Mutations in a minibinder against FhaB

The target was the FhaB protein from Negativicutes: MRKKDLARKITGWITLGIFAVQPSLTFAAEILPDTSAPIEQQPQVLEAANGVPLVRITEPSAGGVSMNLYDFFNVPERGAILNNSDHLSNTELAGYVQGNPNLMNGTAQIIVNEVTSTNPSELHGFLEVAGDRAGIVIANPNGILADGAGFLNTARVTLTTGRTEMDPA

The starting minibinder was: MKKKFSKDELIEIVLELEDGSEIKIKAKGVPTITVDGEEYPLEPTEEEGKVIIKVKKPKTITLDYED

Backbone model:
């Protein structure tokens, strides 16, 4: 059994069979939290009614920073939503979405999305902040590819291959 | 997609990296772009709605849509 071939999907793919080659659907997740992180930094990832990934960001710190740690953070072409609303809100990507119960003590000023695995991030669609406008940080030391990326309901977006730094805005 | 184009329609911002790769971001309006602490002016291209910034090895890119 060749785990490396599975990860690279045999480039050729077409060969034969046993490894059906698909570039990644089985092993590339869109957005998955880091389940080994402290629970307070593990967002919950749902789907909106139309299938767009919907992230319940974690409770913000007193300084308004929601820290979210992920195994995978990839935004598909259909987009993804970071839910920064404590009540029903209307979104461009998915219409109405229910409030995020993690926000009982206030909404975020900055939403930090940090990948803690070895997976790079691919941004291929719009990332929308639902509810209160917030800054977005995407941090992935393994690299960030953006092709077709866009951002909605945010005044500032930071993409970085650095780790752990929070920029107090 | 049946939208009338306005000045708030999407533009494509392309950051060309030294190694030949590209980071392509769609933006409404014209953000201020900072790369590794240095602000870069947006340069128009021959394609309407597309601007390019050439950067070397960026570690941090910030798009700021407000003053």
């Amino acid at each position: 059994m060749r785990k490396k071939d599975l990860a690279r999907k045999i480039t050729g793919w077409i060969t034969l069979g046993i490894f059906a080659v698909q570039p990644s659907l089985t092993f590339a997740a869109e957005i998955l939290p880091d389940t080994s992180a402290p629970i307070e930094q593990q967002p919950q990832v749902l789907e909106a009614a139309n299938g767009v990934p919907l992230v319940r960001i974690t409770e913000p710190s007193a300084g308004g920073v929601s820290m979210n740690l992920y195994d995978f953070f990839n935004v598909p072409e259909r987009g993804a939503i970071l839910n920064n609303s404590d009540h029903l809100s209307n979104t461009e990507l998915a219409g109405y979405v229910q409030g995020n119960p993690n926000l009982m003590n206030g909404t975020a000023q900055i939403i930090v999305n940090e990948v803690t695995s070895t997976n790079p991030s691919e941004l291929h669609g719009f990332l929308e902040v639902a509810g209160d406008r917030a800054g977005i940080v995407i941090a992935n030391p393994n690299g960030i590819l953006a092709d077709g990326a866009g951002f909605l309901n945010t005044a500032r977006v930071t993409l970085t291959t650095g780790r752990t730094e929070m920029d107090p805005a | 997609m049946k939208k009338k184009f306005s000045k708030d329609e999407l533009i494509e911002i392309v950051l060309e990296l030294e190694d030949g790769s590209e980071i392509k971001i769609k933006a409404k309006g014209v953000p201020t772009i900072t790369v590794d602490g240095e602000e870069y002016p947006l340069e128009p291209t021959e394609e309407e709605g597309k601007v390019i910034i050439k950067v070397k090895k960026p570690k941090t890119i910030t798009l700021d849509y407000e003053d």

All structures and binding outcomes described here were computed, not measured.

1. The first mutant changed binder lysine 24 to arginine, isoleucine 25 to asparagine and lysine 26 to leucine, all in strand 2. The lysines made backbone hydrogen bonds with target Ala146 and Ala149, and Ile25 rested on target Phe151. Predicted affinity diminished, so the starting design remained the incumbent, the best so far and the parent of the next mutant. No reliable bound structure emerged. A polar asparagine may have suited Phe151 poorly, though the three effects could not be separated.

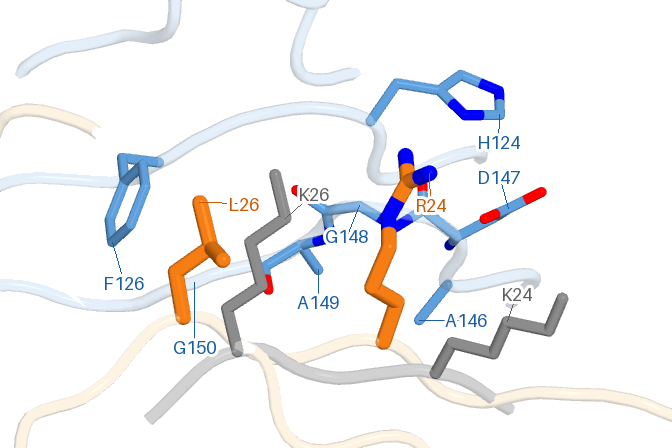
Lysine 24 to arginine and lysine 26 to leucine, overlaid on the earlier pose, with old side chains gray, new ones orange and target residues, including Phe126 and Asp147, blue. Dashes in these pictures mark polar contacts in a single prediction; some don't hold up in repeat predictions, and the text doesn't count them.

2. Lysine 28, a strand 2 residue that grazed target Leu152, was changed to phenylalanine. Under this mutation, computed affinity moved upward, and the mutant became the incumbent. The ring lay against target Phe126 and Leu152, a hydrophobic patch that probably suited it better than a charged side chain.

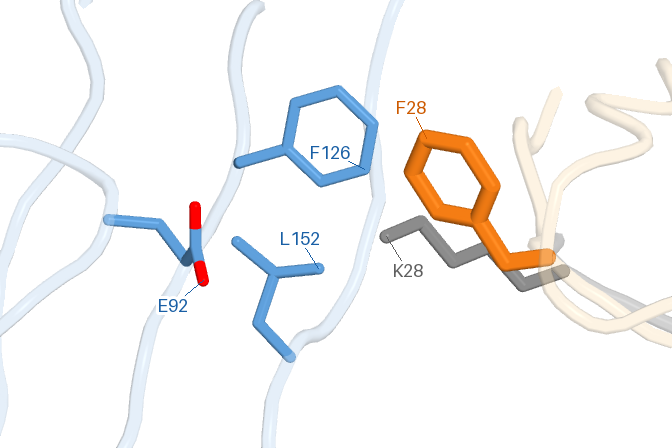
Lysine 28 to phenylalanine, with target Glu92, Phe126 and Leu152.

3. Leucine 10 to phenylalanine, in strand 1, accompanied lysine 24 to histidine. Leu10 had brushed target Phe126, while Lys24 lay against target Asp147. Predicted affinity turned out lower, and the incumbent stayed. Phe10 found no lasting contact, and His24 kept the backbone bonds to target Ala146 and Gly148 but no longer leaned on Asp147. A shorter, mostly neutral histidine may have been a poorer neighbour for that acid.

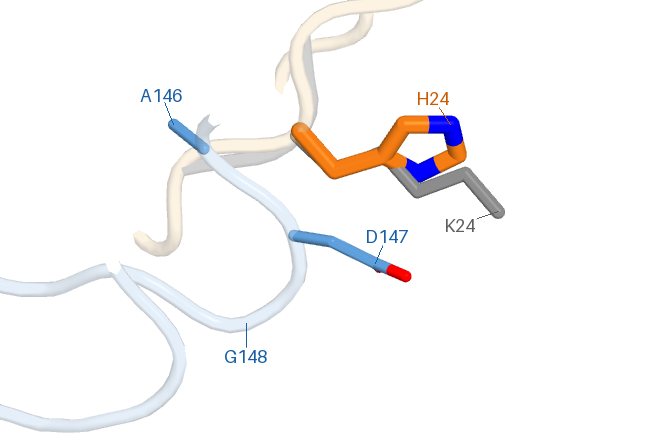
Lysine 24 to histidine, with target Ala146, Asp147 and Gly148.

4. This mutant combined isoleucine 25 to methionine, tyrosine 65 to arginine and aspartate 67 to alanine. Ile25 had touched target Phe151; in the binder's tail, Tyr65 held target Ala155 through packing and a backbone bond, while Asp67 was free. The predicted consequence was weaker binding, and the mutant was dropped. Met25 only skimmed the target, and Arg65 lost the Ala155 contacts and approached target Arg133. Binder Lys26 also left target Phe126, and binder Thr62 lost its hydrogen bond to target Thr158. Looser packing and charge repulsion were both plausible causes.

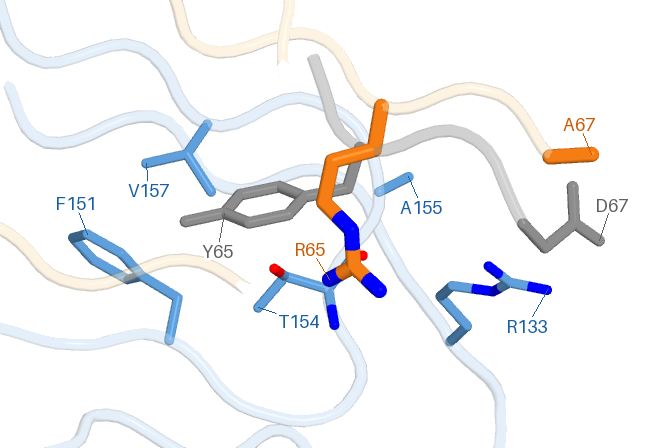
Tyrosine 65 to arginine and aspartate 67 to alanine, with target Arg133, Thr154 and Ala155.

5. Threonine 32, in strand 3 and without a steady target partner, was changed to asparagine. The modelled complex was likely no different in strength from that of the incumbent, which was kept. Asn32 likewise made no lasting contact, probably explaining the indifference.

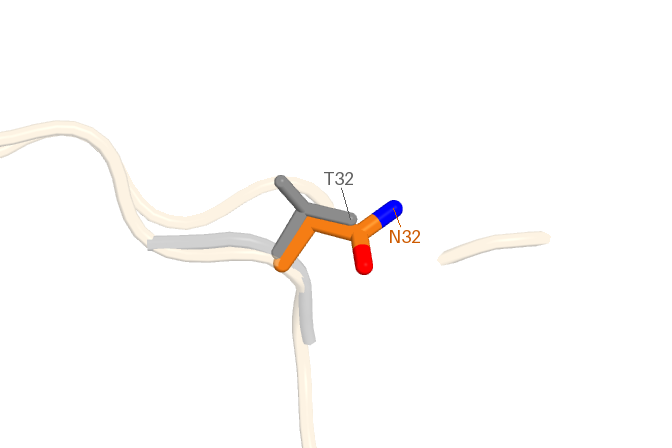
Threonine 32 to asparagine, with no target residue near enough to draw.

6. Leucine 63, whose backbone in strand 5 paired with target Val157, was changed to phenylalanine. Predicted affinity was about retained, and the incumbent stood. Phe63 preserved the pairing and added packing against target Val157 and Leu159. The site apparently had room for the ring without rewarding it.

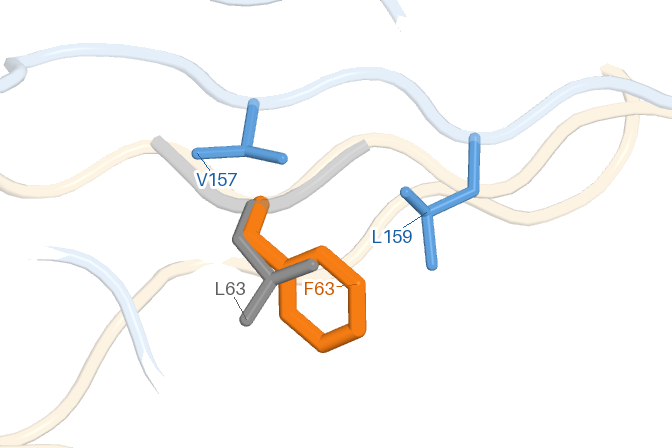
Leucine 63 to phenylalanine, with target Val157 and Leu159.

7. Isoleucine 23 to valine, phenylalanine 28 to tyrosine and isoleucine 61 to glutamine came together. Ile23 had grazed target Ala146, Phe28 covered target Phe126 and Leu152, and the Ile61 backbone paired with target Leu159. Under these mutations, computed affinity moved sharply downward, and none was kept. The binder could not be placed with confidence. Added polarity at two hydrophobic positions may have hurt, but no single mutation could be blamed.

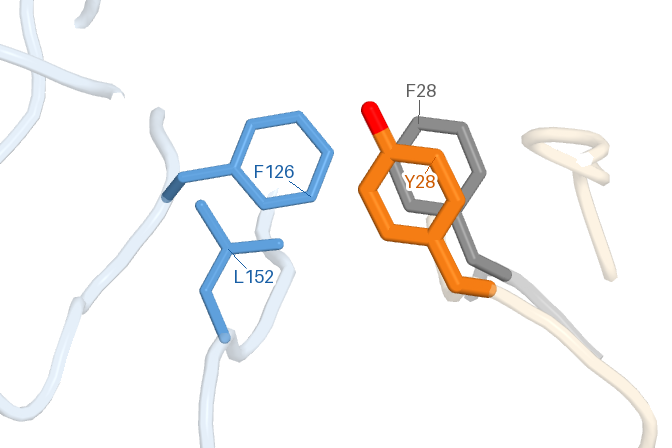
Phenylalanine 28 to tyrosine, overlaid on the earlier pose, with target Phe126 and Leu152.

8. Lysine 24 to alanine was tested alone. The lysine had lain against target Asp147, its backbone bonded to target Ala146 and Gly148. Predicted affinity turned out far lower, and the lysine stayed. No dependable bound arrangement was found. Since alanine can make the same backbone bonds, the side chain seemed to matter, perhaps through its reach and its positive charge beside Asp147.

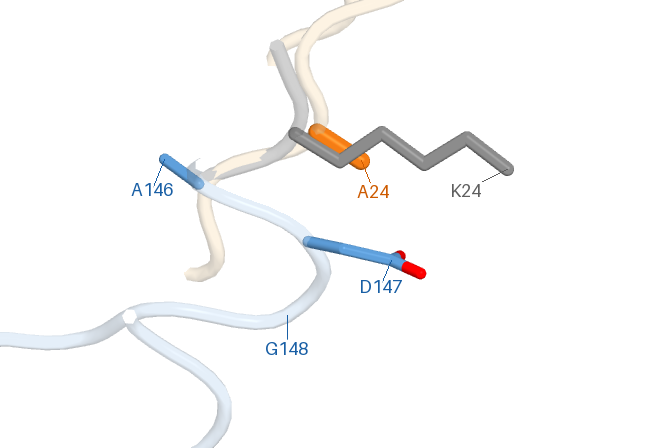
Lysine 24 to alanine, with target Ala146, Asp147 and Gly148.

9. Valine 30 to serine and glutamate 48 to proline altered loop residues that had no steady hold on the target. The predicted consequence was improved binding, and this mutant became the incumbent. Neither new residue engaged the target, and binder Glu12 now sat near the like-charged target Asp147. The contacts did not explain the gain.

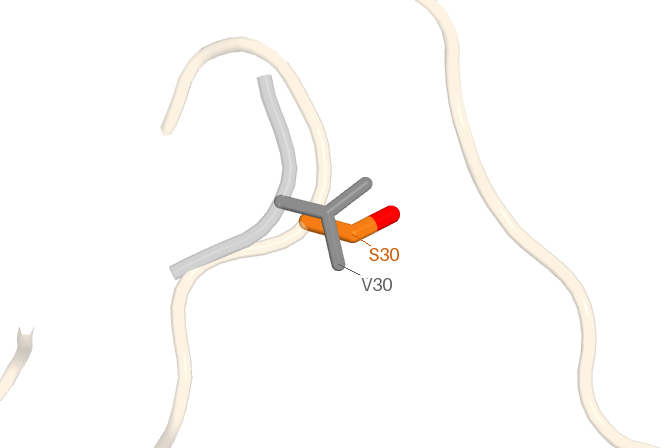
Valine 30 to serine, with no target residue near enough to draw.

10. Threonine 60, in strand 5, was changed to methionine. It had both touched and hydrogen-bonded to target Thr160. The modelled complex was likely about as tight as before, so the incumbent remained. Met60 lay across target Thr158 and Thr160, and the broader packing may have offset the lost hydrogen bond.

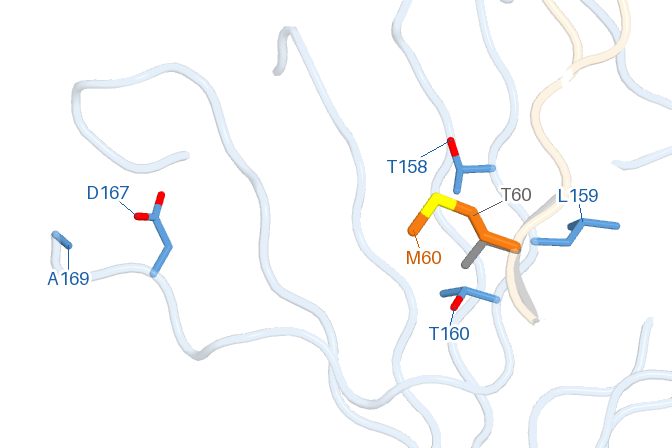
Threonine 60 to methionine, with target Thr158, Leu159 and Thr160.

11. This mutant carried threonine 32 to asparagine, threonine 45 to serine and aspartate 64 to glutamate. Only Asp64, in strand 5, had engaged the target, through packing and a salt bridge with its Arg156. Predicted affinity improved, and all three mutations passed into the new incumbent. Glu64 kept both interactions, while Asn32 and Ser45 stayed off the interface. Binder Glu12 moved away from target Asp147, although binder Phe28 and Tyr65 lost packing against target Leu152 and Thr154, respectively. The longer acid may have met Arg156 more comfortably, but its effect was not isolated.

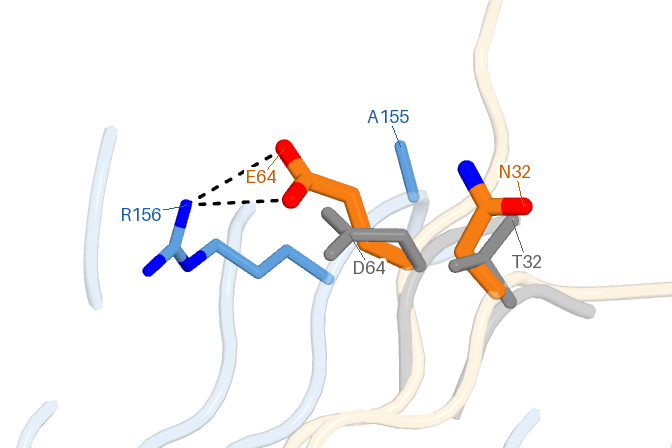
Aspartate 64 to glutamate and threonine 32 to asparagine, with target Ala155 and Arg156.

12. Lysine 26 to asparagine, lysine 59 to threonine and glutamate 64 to threonine followed. Lys26 had stretched over target Phe126 and Gly148, the loop residue Lys59 bonded through its backbone to target Thr160 and Thr161, and Glu64 paired with target Arg156. Under these mutations, computed affinity moved downward, and the incumbent held. The backbone bonds survived, and Asn26 added a hydrogen bond to the backbone of target Ala149. However, the packing at position 26 and the salt bridge disappeared, and binder Glu12 again neared target Asp147, changes that probably outweighed the new bond.

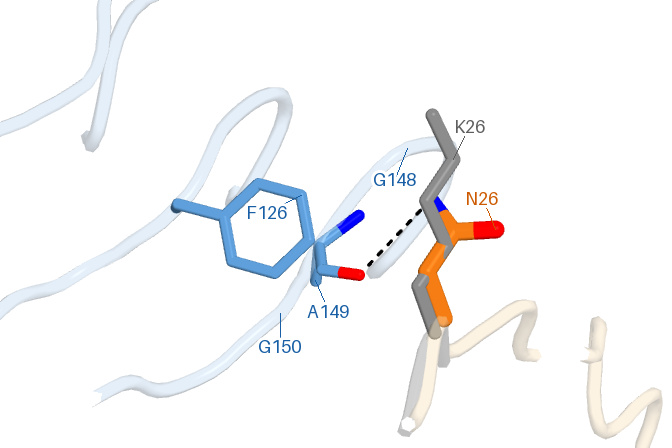
Lysine 26 to asparagine, with target Phe126, Gly148 and Ala149.

13. Phenylalanine 28 to lysine was joined by glutamate 38 to lysine and lysine 59 to glutamate. Phe28 by now only brushed target Phe126 and Leu152, Glu38 sat in an unengaged loop, and Lys59 bonded to target Thr160 and Thr161. Predicted affinity turned out lower, and the mutant was set aside. Neither new lysine held the target, while Glu59 kept the backbone bonds and also touched target Gly162. Losing the ring was a likely cause, given its earlier benefit alone, though the charge reversals may have contributed.

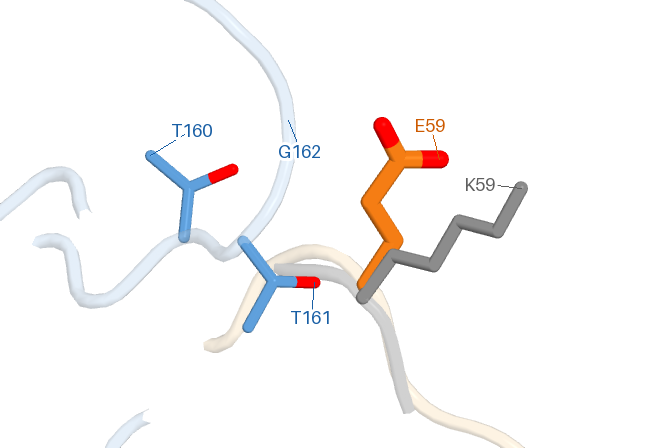
Lysine 59 to glutamate, with target Thr160, Thr161 and Gly162.

14. Leucine 63, the backbone partner of target Val157, was changed to tryptophan. The predicted consequence was poorer binding, and leucine stayed. Trp63 kept the pairing and pressed against target Phe151, Val157 and Leu159, but binder Ile25 lost its contact with Phe151. The indole, larger than the tolerated phenyl ring, seemed to crowd out a useful neighbour.

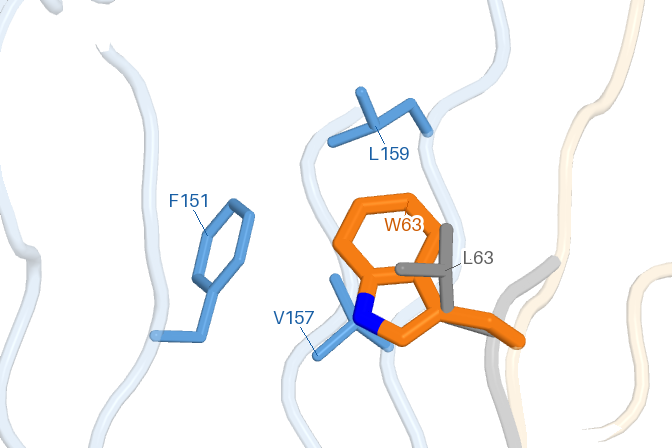
Leucine 63 to tryptophan, with target Phe151, Val157 and Leu159.

15. This mutant combined lysine 26 to glutamate, isoleucine 52 to threonine and threonine 60 to aspartate. Lys26 had rested on target Phe126 and Gly148, and Thr60 on target Thr160, while Ile52, in strand 4, had no target partner. The modelled complex was likely far looser, and the incumbent was kept. Glu26 and Asp60 retained the hydrogen bonds but lost the packing. Negative charge may also have been unwelcome in the region of target Asp147, and Thr52 may have weakened the binder's own fold.

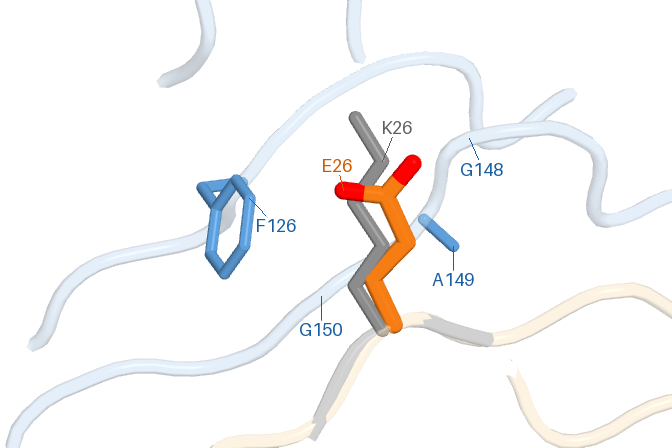
Lysine 26 to glutamate, with target Phe126, Gly148 and Ala149.

16. Lysine 24 to alanine was combined with isoleucine 25 to histidine and isoleucine 61 to leucine. The old residues had contacted target Asp147, Phe151 and Leu159, respectively. Predicted affinity diminished greatly, and nothing was carried forward. The mutant had no trustworthy placement on the target. Ala24 had been enough for such a loss earlier, so little could be inferred about its companions.

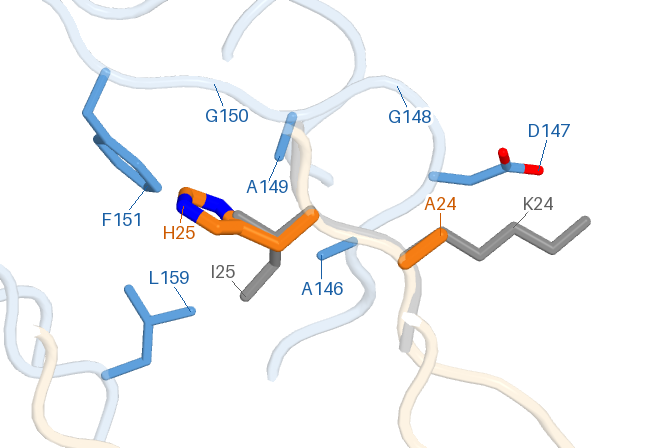
Lysine 24 to alanine and isoleucine 25 to histidine, overlaid on the earlier pose, with target Asp147, Phe151 and Leu159.

17. Isoleucine 25 to valine was paired with isoleucine 61 to leucine. Ile25 had leaned on target Phe151, and Ile61 shared a backbone bond with target Leu159. Under these mutations, computed affinity hardly moved, and the incumbent remained. Both contacts persisted, though binder Glu12 drew near target Asp147. Similar aliphatic side chains appeared to serve about equally well.

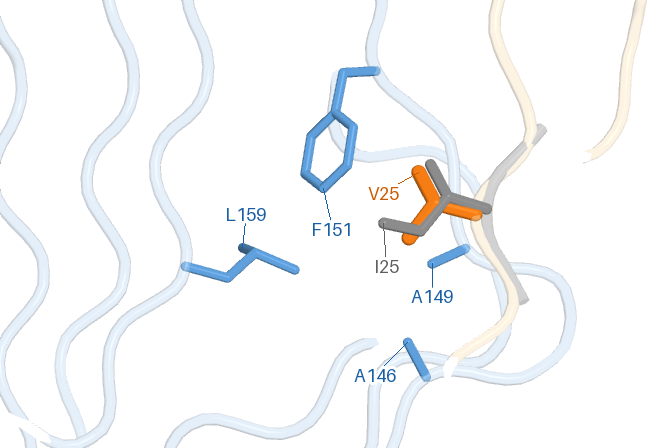
Isoleucine 25 to valine, with target Ala146, Ala149, Phe151 and Leu159.

The best design overall was mutant 11: MKKKFSKDELIEIVLELEDGSEIKIKAFGSPNITVDGEEYPLEPSEEPGKVIIKVKKPKTITLEYED

It carried lysine 28 to phenylalanine, valine 30 to serine, threonine 32 to asparagine, threonine 45 to serine, glutamate 48 to proline and aspartate 64 to glutamate. Its interface was modelled with confidence, and its predicted binding was far better than that of the starting design.

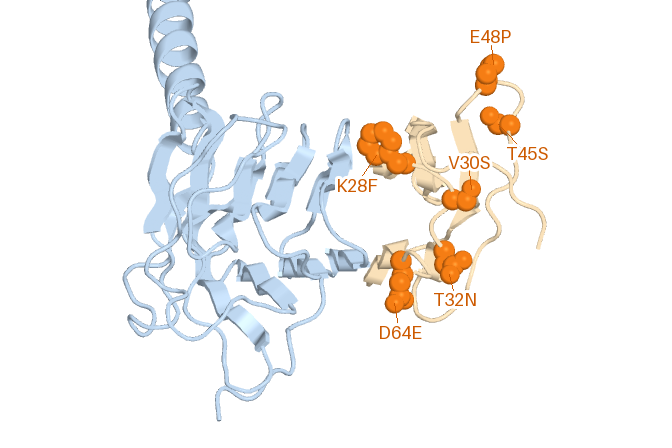
The final complex, with the target pale blue, the binder pale orange and side chains that differ from the start as orange spheres.

Against this target, the predictions favored a binder that paired backbones along two stretches: binder positions 24 and 26 with target Ala146 and Ala149, and binder positions 59 to 65 with target Thr161 back to Ala155. In the first stretch they favored lysine at 24 beside target Asp147, a branched aliphatic residue at 25 against target Phe151, and a long side chain such as lysine at 26 over target Phe126. Phenylalanine at 28 helped near target Phe126 and Leu152, although its final contact was light.

In the second stretch they accepted threonine or methionine at 60, isoleucine or leucine at 61, and leucine or phenylalanine at 63. The favored designs also kept Thr62 bonded to target Thr158, an acid at 64 facing target Arg156, and Tyr65 on target Ala155.

The predictions most directly disfavored alanine at 24 and tryptophan at 63. With less certainty, because the mutations came in groups, they argued against polar residues at 25 and 61, acids at 26 and 60, and a positive charge at 65 near target Arg133.